The target was a DUF1330 domain-containing protein from Actinomycetes, possibly just one domain of it: MLPFRPAGVHTADYSNSVPNWHPCPVAAWVISEVEVLDDERAARYRELAQDSIARYGGRYLARSAVPAALEGRWPDERRLVIVEFPSMQRAREWYASPEYSAALAVRQEALARRLLLVESLE

The starting binder was a nanobody, numbered here sequentially along its chain: QVKLEESGGGLVQAGGSLRLSCAASERTVNFNNMAWFRQAPGAEREFVAVIGKYGDNTYYADSVKGRFTISRDNAKVTVYLQMNNLKREDTAVYFCAVNRIRFNYDGTEARFYWGQGTQVTVSS

In silico complex, binder last:
């Protein structure tokens, strides 16, 4: 699990007296609104997806959560999943990865979803 | 439409080896992840192995790690599954699959295409 950290600057160069500065990539969020279609197949999907997410540096910020609707309505059957990746590039690599392809192969029969990728601020 | 043709299945004794092949009809499959799945009688289809487009990124189900090796030959547009130290539990129809991801202006579409399958039977 990656600890929460604010967006920051890190130095990556060991050149002598003037360190090189490189901006850290900002985090990316993969947000999924999920309706489970088949409990057993969804469990298999989640196991494969979890492995793929971990391999690409992702961490769950919300997992199968039921949002409390402060305003508007949230459909009773839907759950919310939020995964944070180290960067937009890493999230895209994950989505196209062989590891996630294994999960995607079973997803359509397991669950219906809307899947969004958004870059965090800073 | 992508067509996938598996071959190399058959009857083999426990402890033996078998090599499955899957040839694809379109050279553009070389840009896709390719996978093997299997389905035993009365069971759901289960993941076996997947390989990335460059052939160096592989991922295996725990039940086959160390015994099975996935590889690909992009010149022949073919993916292989080398199965060693076969067990009775490996008896299944083996399916080749390709994950095609299309990036459209209005979203991303990921679709799997499947072969017809090849039977592997492991006897005592």
């Amino acid at each position: 699990m990656l600890p929460f950290r604010p967006a920051g600057v890190h130095t990556a160069d060991y050149s002598n007296s003037v360190p090189n500065w490189h901006p850290c990539p900002v985090a990316a969020w993969v947000i999924s609104e999920v309706e489970v279609l088949d409990d057993e197949r969804a469990a298999r999907y989640r196991e494969l997806a979890q492995d793929s997410i971990a391999r690409y540096g992702g961490r769950y910020l919300a997992r199968s959560a039921v949002p409390a609707a402060l305003e508007g309505r949230w459909p009773d059957e839907r759950r919310l999943v939020i995964v944070e990746f180290p960067s937009m590039q890493r999230a895209r690599e994950w989505y196209a990865s062989p590891e996630y392809s294994a999960a995607l192969a079973v997803r359509q029969e397991a669950l219906a979803r809307r899947l969004l990728l958004v870059e965090s601020l800073e | 439409q992508v067509k996938l043709e598996e071959s190399g299945g058959g009857l083999v004794q426990a402890g033996g080896s078998l090599r499955l092949s899957c040839a694809a009809s379109e050279r553009t499959v070389n840009f896709n992840n390719m996978a093997w799945f299997r389905q035993a009688p009365g069971a759901e289809r289960e993941f076996v192995a997947v390989i990335g487009k460059y052939g160096d990124n592989t991922y295996y189900a725990d039940s086959v790690k160390g015994r099975f090796t996935i590889s690909r030959d992009n010149a022949k547009v073919t993916v292989y599954l080398q199965m060693n130290n076969l067990k009775r539990e490996d008896t299944a129809v083996y399916f080749c699959a390709v994950n095609r991801i299309r990036f459209n202006y209005d979203g991303t579409e990921a679709r799997f295409y499947w072969g017809q399958g090849t039977q592997v039977t492991v006897s005592s």

The site was largely helical, centred on target residues Tyr95 to Val106 and flanked by Arg41, Leu48, Asp51 and Arg55. The binder met it with all three complementarity-determining regions (CDRs) and with framework residues: Phe37 and Trp114 lay against target Ala105, Phe47 covered Leu48 and Ala102, and Glu44 formed a salt bridge with Arg41. All structures and changes in binding were computed, and none was checked by experiment. Each mutant was compared with the baseline, the best design up to that point.

Changing CDR3 phenylalanine 112 to isoleucine ranked far worse, and the starting design remained the baseline. The ring had rested on target Ser101, Leu104 and Ala105. The smaller, branched side chain may have covered this patch less well in these surroundings, but the mutant could not be placed reliably.

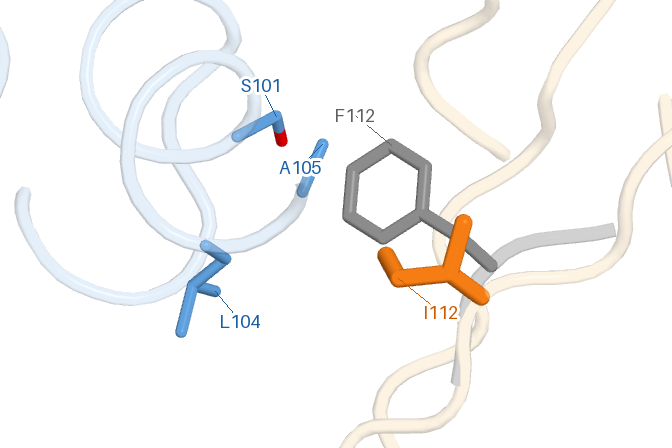
Phenylalanine 112 to isoleucine beside target Ser101, Leu104 and Ala105, with the old side chain gray, the new one orange and the target's residues blue. In every panel, a dashed line is a polar contact in that particular model; only those that persist from model to model count as bonds in the text.

Glycine 55 to proline, in CDR2, ranked better and became the baseline. Neither residue kept steady contact with the target, so proline may have acted by stiffening the loop. Binder Phe103 gained packing against target Arg92 and Ala96, and Asn33 against Ser101. Hydrogen bonds were lost from binder Asn33 and Asn99 to Ser101, and from Asn57 to target Tyr56.

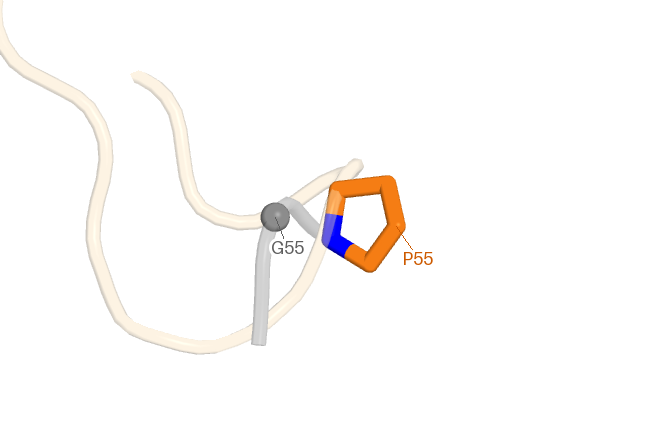
Glycine 55 to proline, with no target residue near enough to draw.

Substituting CDR3 asparagine 99 to valine was expected to hurt greatly and was dropped. The asparagine had only grazed target Ser101, too little contact to explain why the mutant lacked a dependable binding geometry.

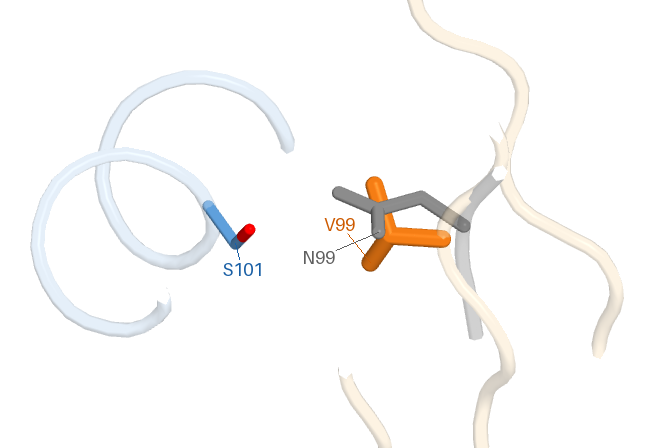
Asparagine 99 to valine beside target Ser101.

The pairing of asparagine 33 to threonine in CDR1 with tyrosine 59 to arginine in CDR2 ranked far below the baseline. Asn33 had hydrogen-bonded to the target backbone at Ala96 and Ser97, while Tyr59 had bonded to Asp51 and leaned on Arg55 and Glu99. Threonine may have lacked the reach, and arginine may have been repelled by Arg55, but no convincing complex emerged to test either idea.

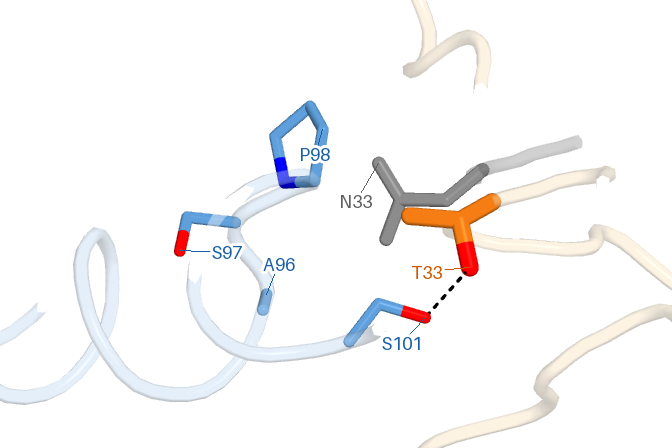
Asparagine 33 to threonine near target Ala96, Ser97, Pro98 and Ser101.

Asparagine 99 to threonine with isoleucine 101 to methionine, both in CDR3, was expected to hurt badly, so neither was kept. Binder Ile101 had sat against target Tyr95 and Ala96, where a flexible methionine might have fitted less snugly. The mutant's placement was uncertain, and either substitution could have been responsible.

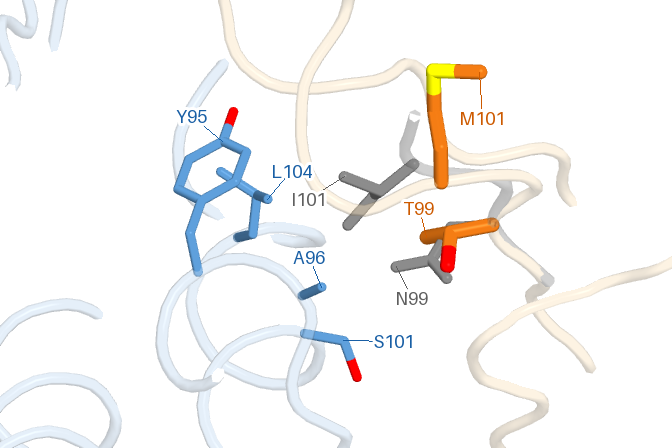
Threonine 99 and methionine 101, overlaid on the earlier pose near target Tyr95, Ala96, Ser101 and Leu104.

With CDR2 glycine 52 to serine and phenylalanine 112 to leucine, the design ranked much worse and was set aside. Gly52 had just brushed target Pro98, possibly leaving little room for a side chain, and Phe112 had covered Leu104 and Ala105. No trustworthy model showed how the replacements fitted.

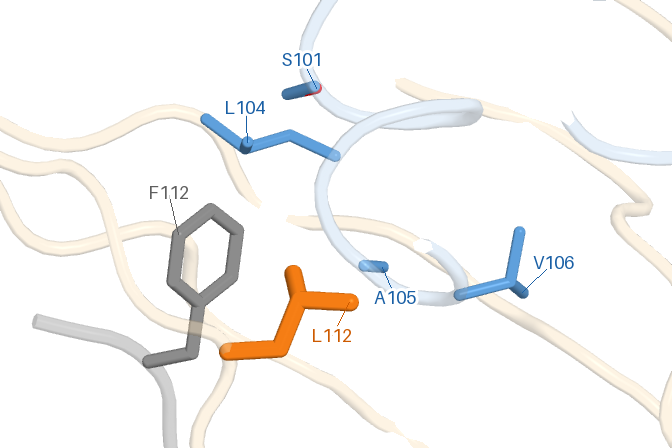
Phenylalanine 112 to leucine, overlaid on the earlier pose near target Leu104 and Ala105.

A mutant combining asparagine 33 to tyrosine, CDR2 valine 50 to tyrosine and isoleucine 101 to proline ranked far worse, leaving the baseline unchanged. Asn33 and Val50 had both touched target Pro98, where two large rings could have been crowded. Proline also replaced the side chain lying on Tyr95 and Ala96. The binder's position on the target was left unresolved.

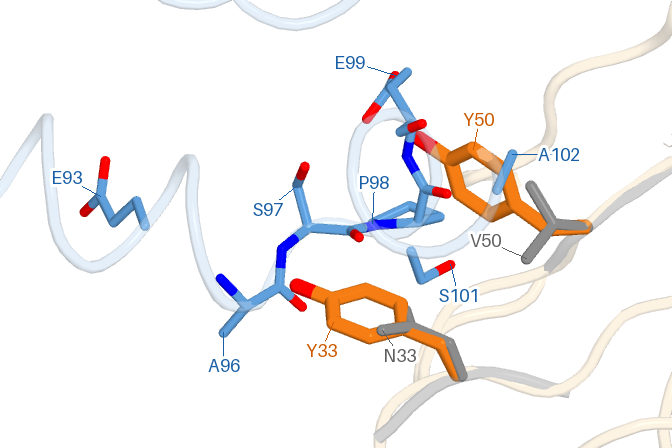
Tyrosines 33 and 50, overlaid on the earlier pose around target Pro98.

Together, CDR2 asparagine 57 to aspartate, asparagine 99 to valine and phenylalanine 112 to isoleucine were expected to help, and all three entered the baseline. Val99 packed against target Ser101 and Leu104, and Ile112 retained the contacts with Leu104 and Ala105. Asp57 stayed on Pro98, although it brought a negative charge near Glu99. Binder Asn33 regained its hydrogen bond to Ser101, and Phe37 reached Val106. Val99 and Ile112 had each ranked far worse alone, which suggested that their value depended on context, perhaps on fitting the helix jointly.

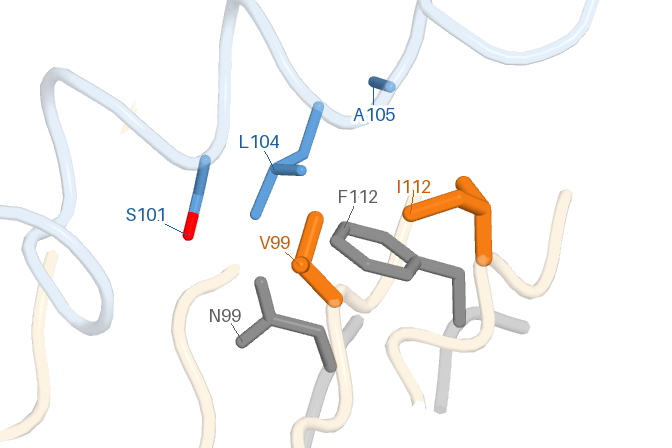
Valine 99 and isoleucine 112 against target Ser101, Leu104 and Ala105.

Valine 99 to histidine ranked far worse, and valine stayed. Histidine still touched target Ser101 and Leu104, but the hydrogen bond from binder Asn33 to Ser101 disappeared. The larger, polar ring may have disturbed the close fit around that serine.

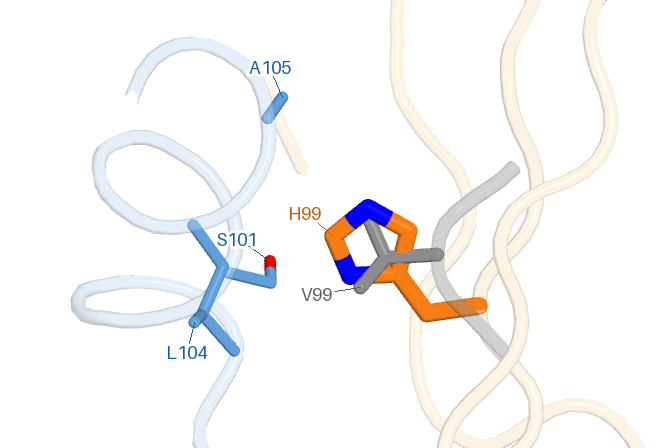
Valine 99 to histidine near target Ser101, Leu104 and Ala105.

Aspartate 57 to tyrosine with tyrosine 59 to lysine was expected to hurt severely and was discarded. Tyr57 kept the contact with target Pro98 and removed the like charge near Glu99. Lys59 formed a salt bridge with Asp51, but it traded ring packing on Arg55 for a nearby positive charge, which may have outweighed those apparent gains.

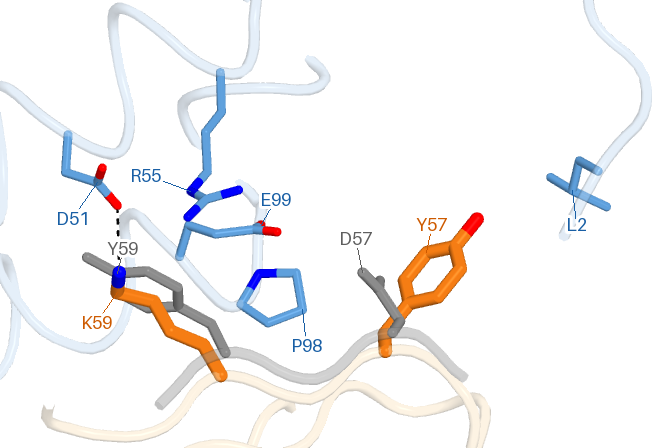
Tyrosine 57 and lysine 59 near target Asp51, Arg55, Pro98 and Glu99.

Valine 50 to isoleucine, glycine 52 to threonine and tyrosine 59 to phenylalanine jointly ranked much worse than the baseline. The first two added bulk beside target Pro98, and the third removed the hydroxyl that had bonded to Asp51. Any of these might have mattered, since no credible arrangement of the complex was found.

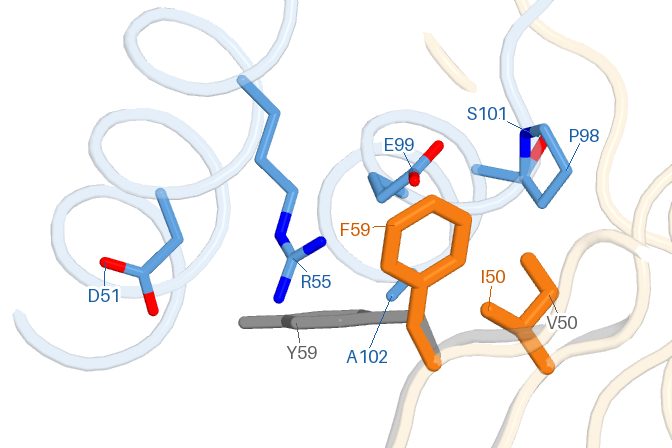
Isoleucine 50 and phenylalanine 59, overlaid on the earlier pose near target Asp51, Arg55 and Pro98.

In CDR3, glycine 107 to threonine with isoleucine 112 to phenylalanine was expected to hurt greatly and was not retained. Gly107 had made no lasting target contact, though its flexibility may have served the loop. The restored ring may also have fitted target Leu104 and Ala105 poorly with Val99 present. The mutant's orientation was too doubtful to tell.

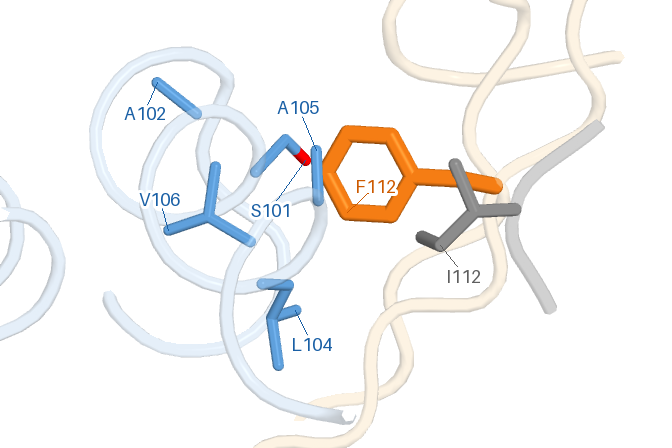
Isoleucine 112 to phenylalanine, overlaid on the earlier pose near target Leu104 and Ala105.

CDR1 asparagine 32 to aspartate with CDR3 threonine 108 to alanine ranked better, giving a new baseline. Position 32 had no steady target contact before or after, and alanine lay against target Tyr95 as threonine had. A methyl group apparently sufficed there, but the contacts did not explain the gain or assign it to either substitution.

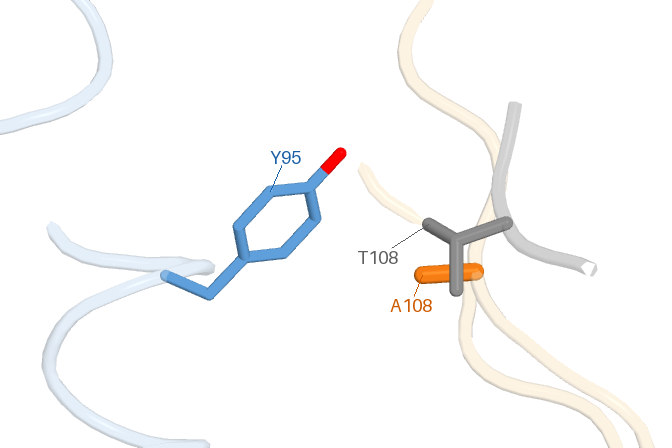
Threonine 108 to alanine beside target Tyr95.

Aspartate 57 to tryptophan, tyrosine 59 to tryptophan and alanine 108 to methionine ranked worse as a set and were left behind. Trp57 hydrogen-bonded to target Tyr56 and Glu99, Trp59 packed on Arg55, Met108 extended to Arg92, and binder Ala110 met Leu104. However, the bond to Asp51 was lost, binder Ile101 left Leu104, and Phe103 left Tyr95. The added bulk may have made new contacts at the expense of more useful ones.

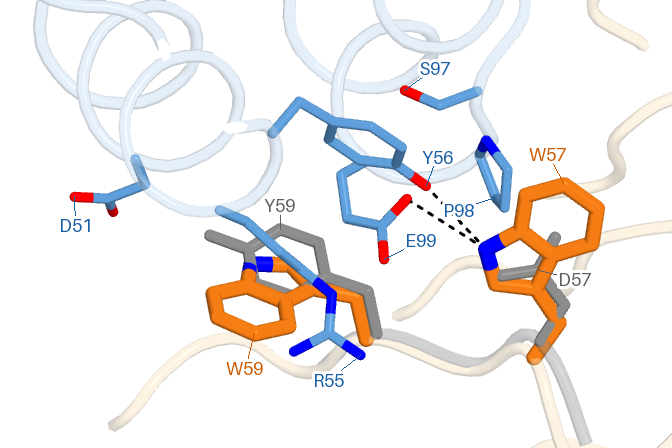
Tryptophans 57 and 59 near target Asp51, Arg55, Tyr56, Pro98 and Glu99.

The combination of asparagine 33 to serine, valine 50 to isoleucine and tyrosine 59 to isoleucine was expected to hurt badly, and the baseline stood. Ser33 scarcely reached the target and lost the hydrogen bonds to Ala96, Ser97 and Ser101. Ile59 touched Pro98 and Glu99 but could not bond to Asp51. Ile50 spread onto Ser101 and Ala102, while binder Phe37 lost Ala102. The extra nonpolar contact probably could not replace the polar anchors.

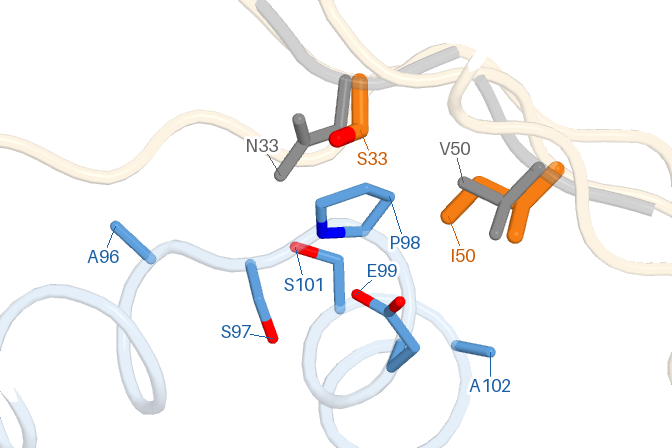
Serine 33 and isoleucine 50 along target Ala96 to Ala102.

Valine 50 to histidine with valine 99 to serine ranked far worse and was not adopted. Polar side chains replaced the nonpolar ones on target Pro98 and Ser101, which may have spoiled the packing, though the modelled complex was too uncertain to show it.

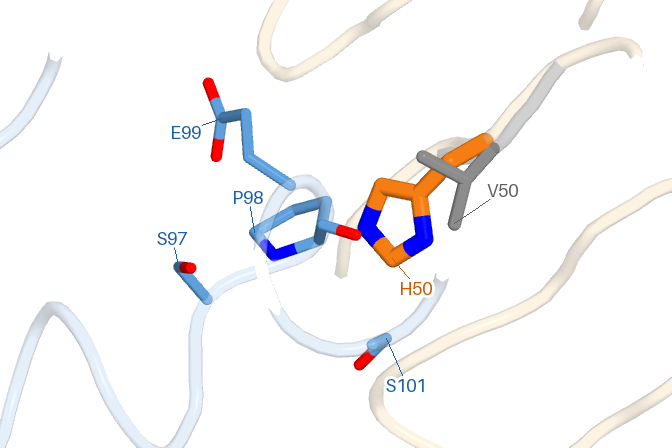
Valine 50 to histidine, overlaid on the earlier pose near target Pro98 and Ser101.

The best design carried Asp32, Pro55, Asp57, Val99, Ala108 and Ile112. It ranked far better than the start, and its interface was predicted with confidence.

Its sequence was: QVKLEESGGGLVQAGGSLRLSCAASERTVNFDNMAWFRQAPGAEREFVAVIGKYPDDTYYADSVKGRFTISRDNAKVTVYLQMNNLKREDTAVYFCAVVRIRFNYDGAEARIYWGQGTQVTVSS

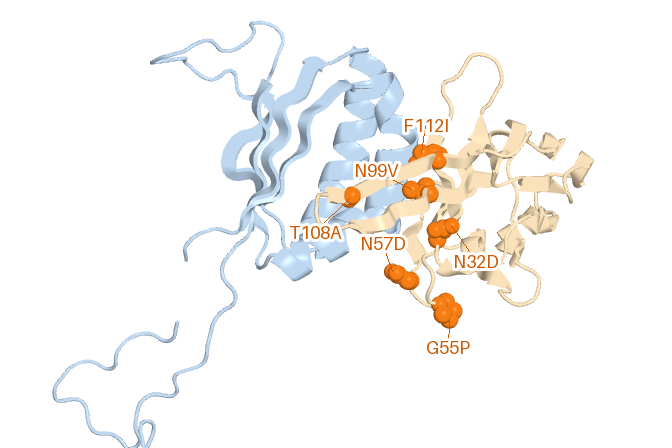
The final complex, with the target pale blue, the binder pale orange and the side chains that differ from the start as orange spheres.

The predictions favored two polar anchors on the binder: Asn33, bonding to target Ser101 and the backbone of Ala96 and Ser97, and Tyr59, bonding to Asp51. Every mutant replacing either ranked worse, although each carried other substitutions too. Around them, the preferred side chains were compact and nonpolar: Val50 on target Pro98, Ile101 and Ala108 on Tyr95, and Val99 and Ile112 on Ser101 and Ala105, the last two introduced together with Asp57. Proline was favored at position 55, outside the contact surface. Binder Phe37, Phe47, Phe103 and Trp114 supplied aromatic packing and Glu44 a salt bridge, but none was varied. The results argued against histidine at position 99 and, less directly, against added bulk near target Pro98, positive charge beside Arg55, and giving up the anchoring hydrogen bonds for broader contact.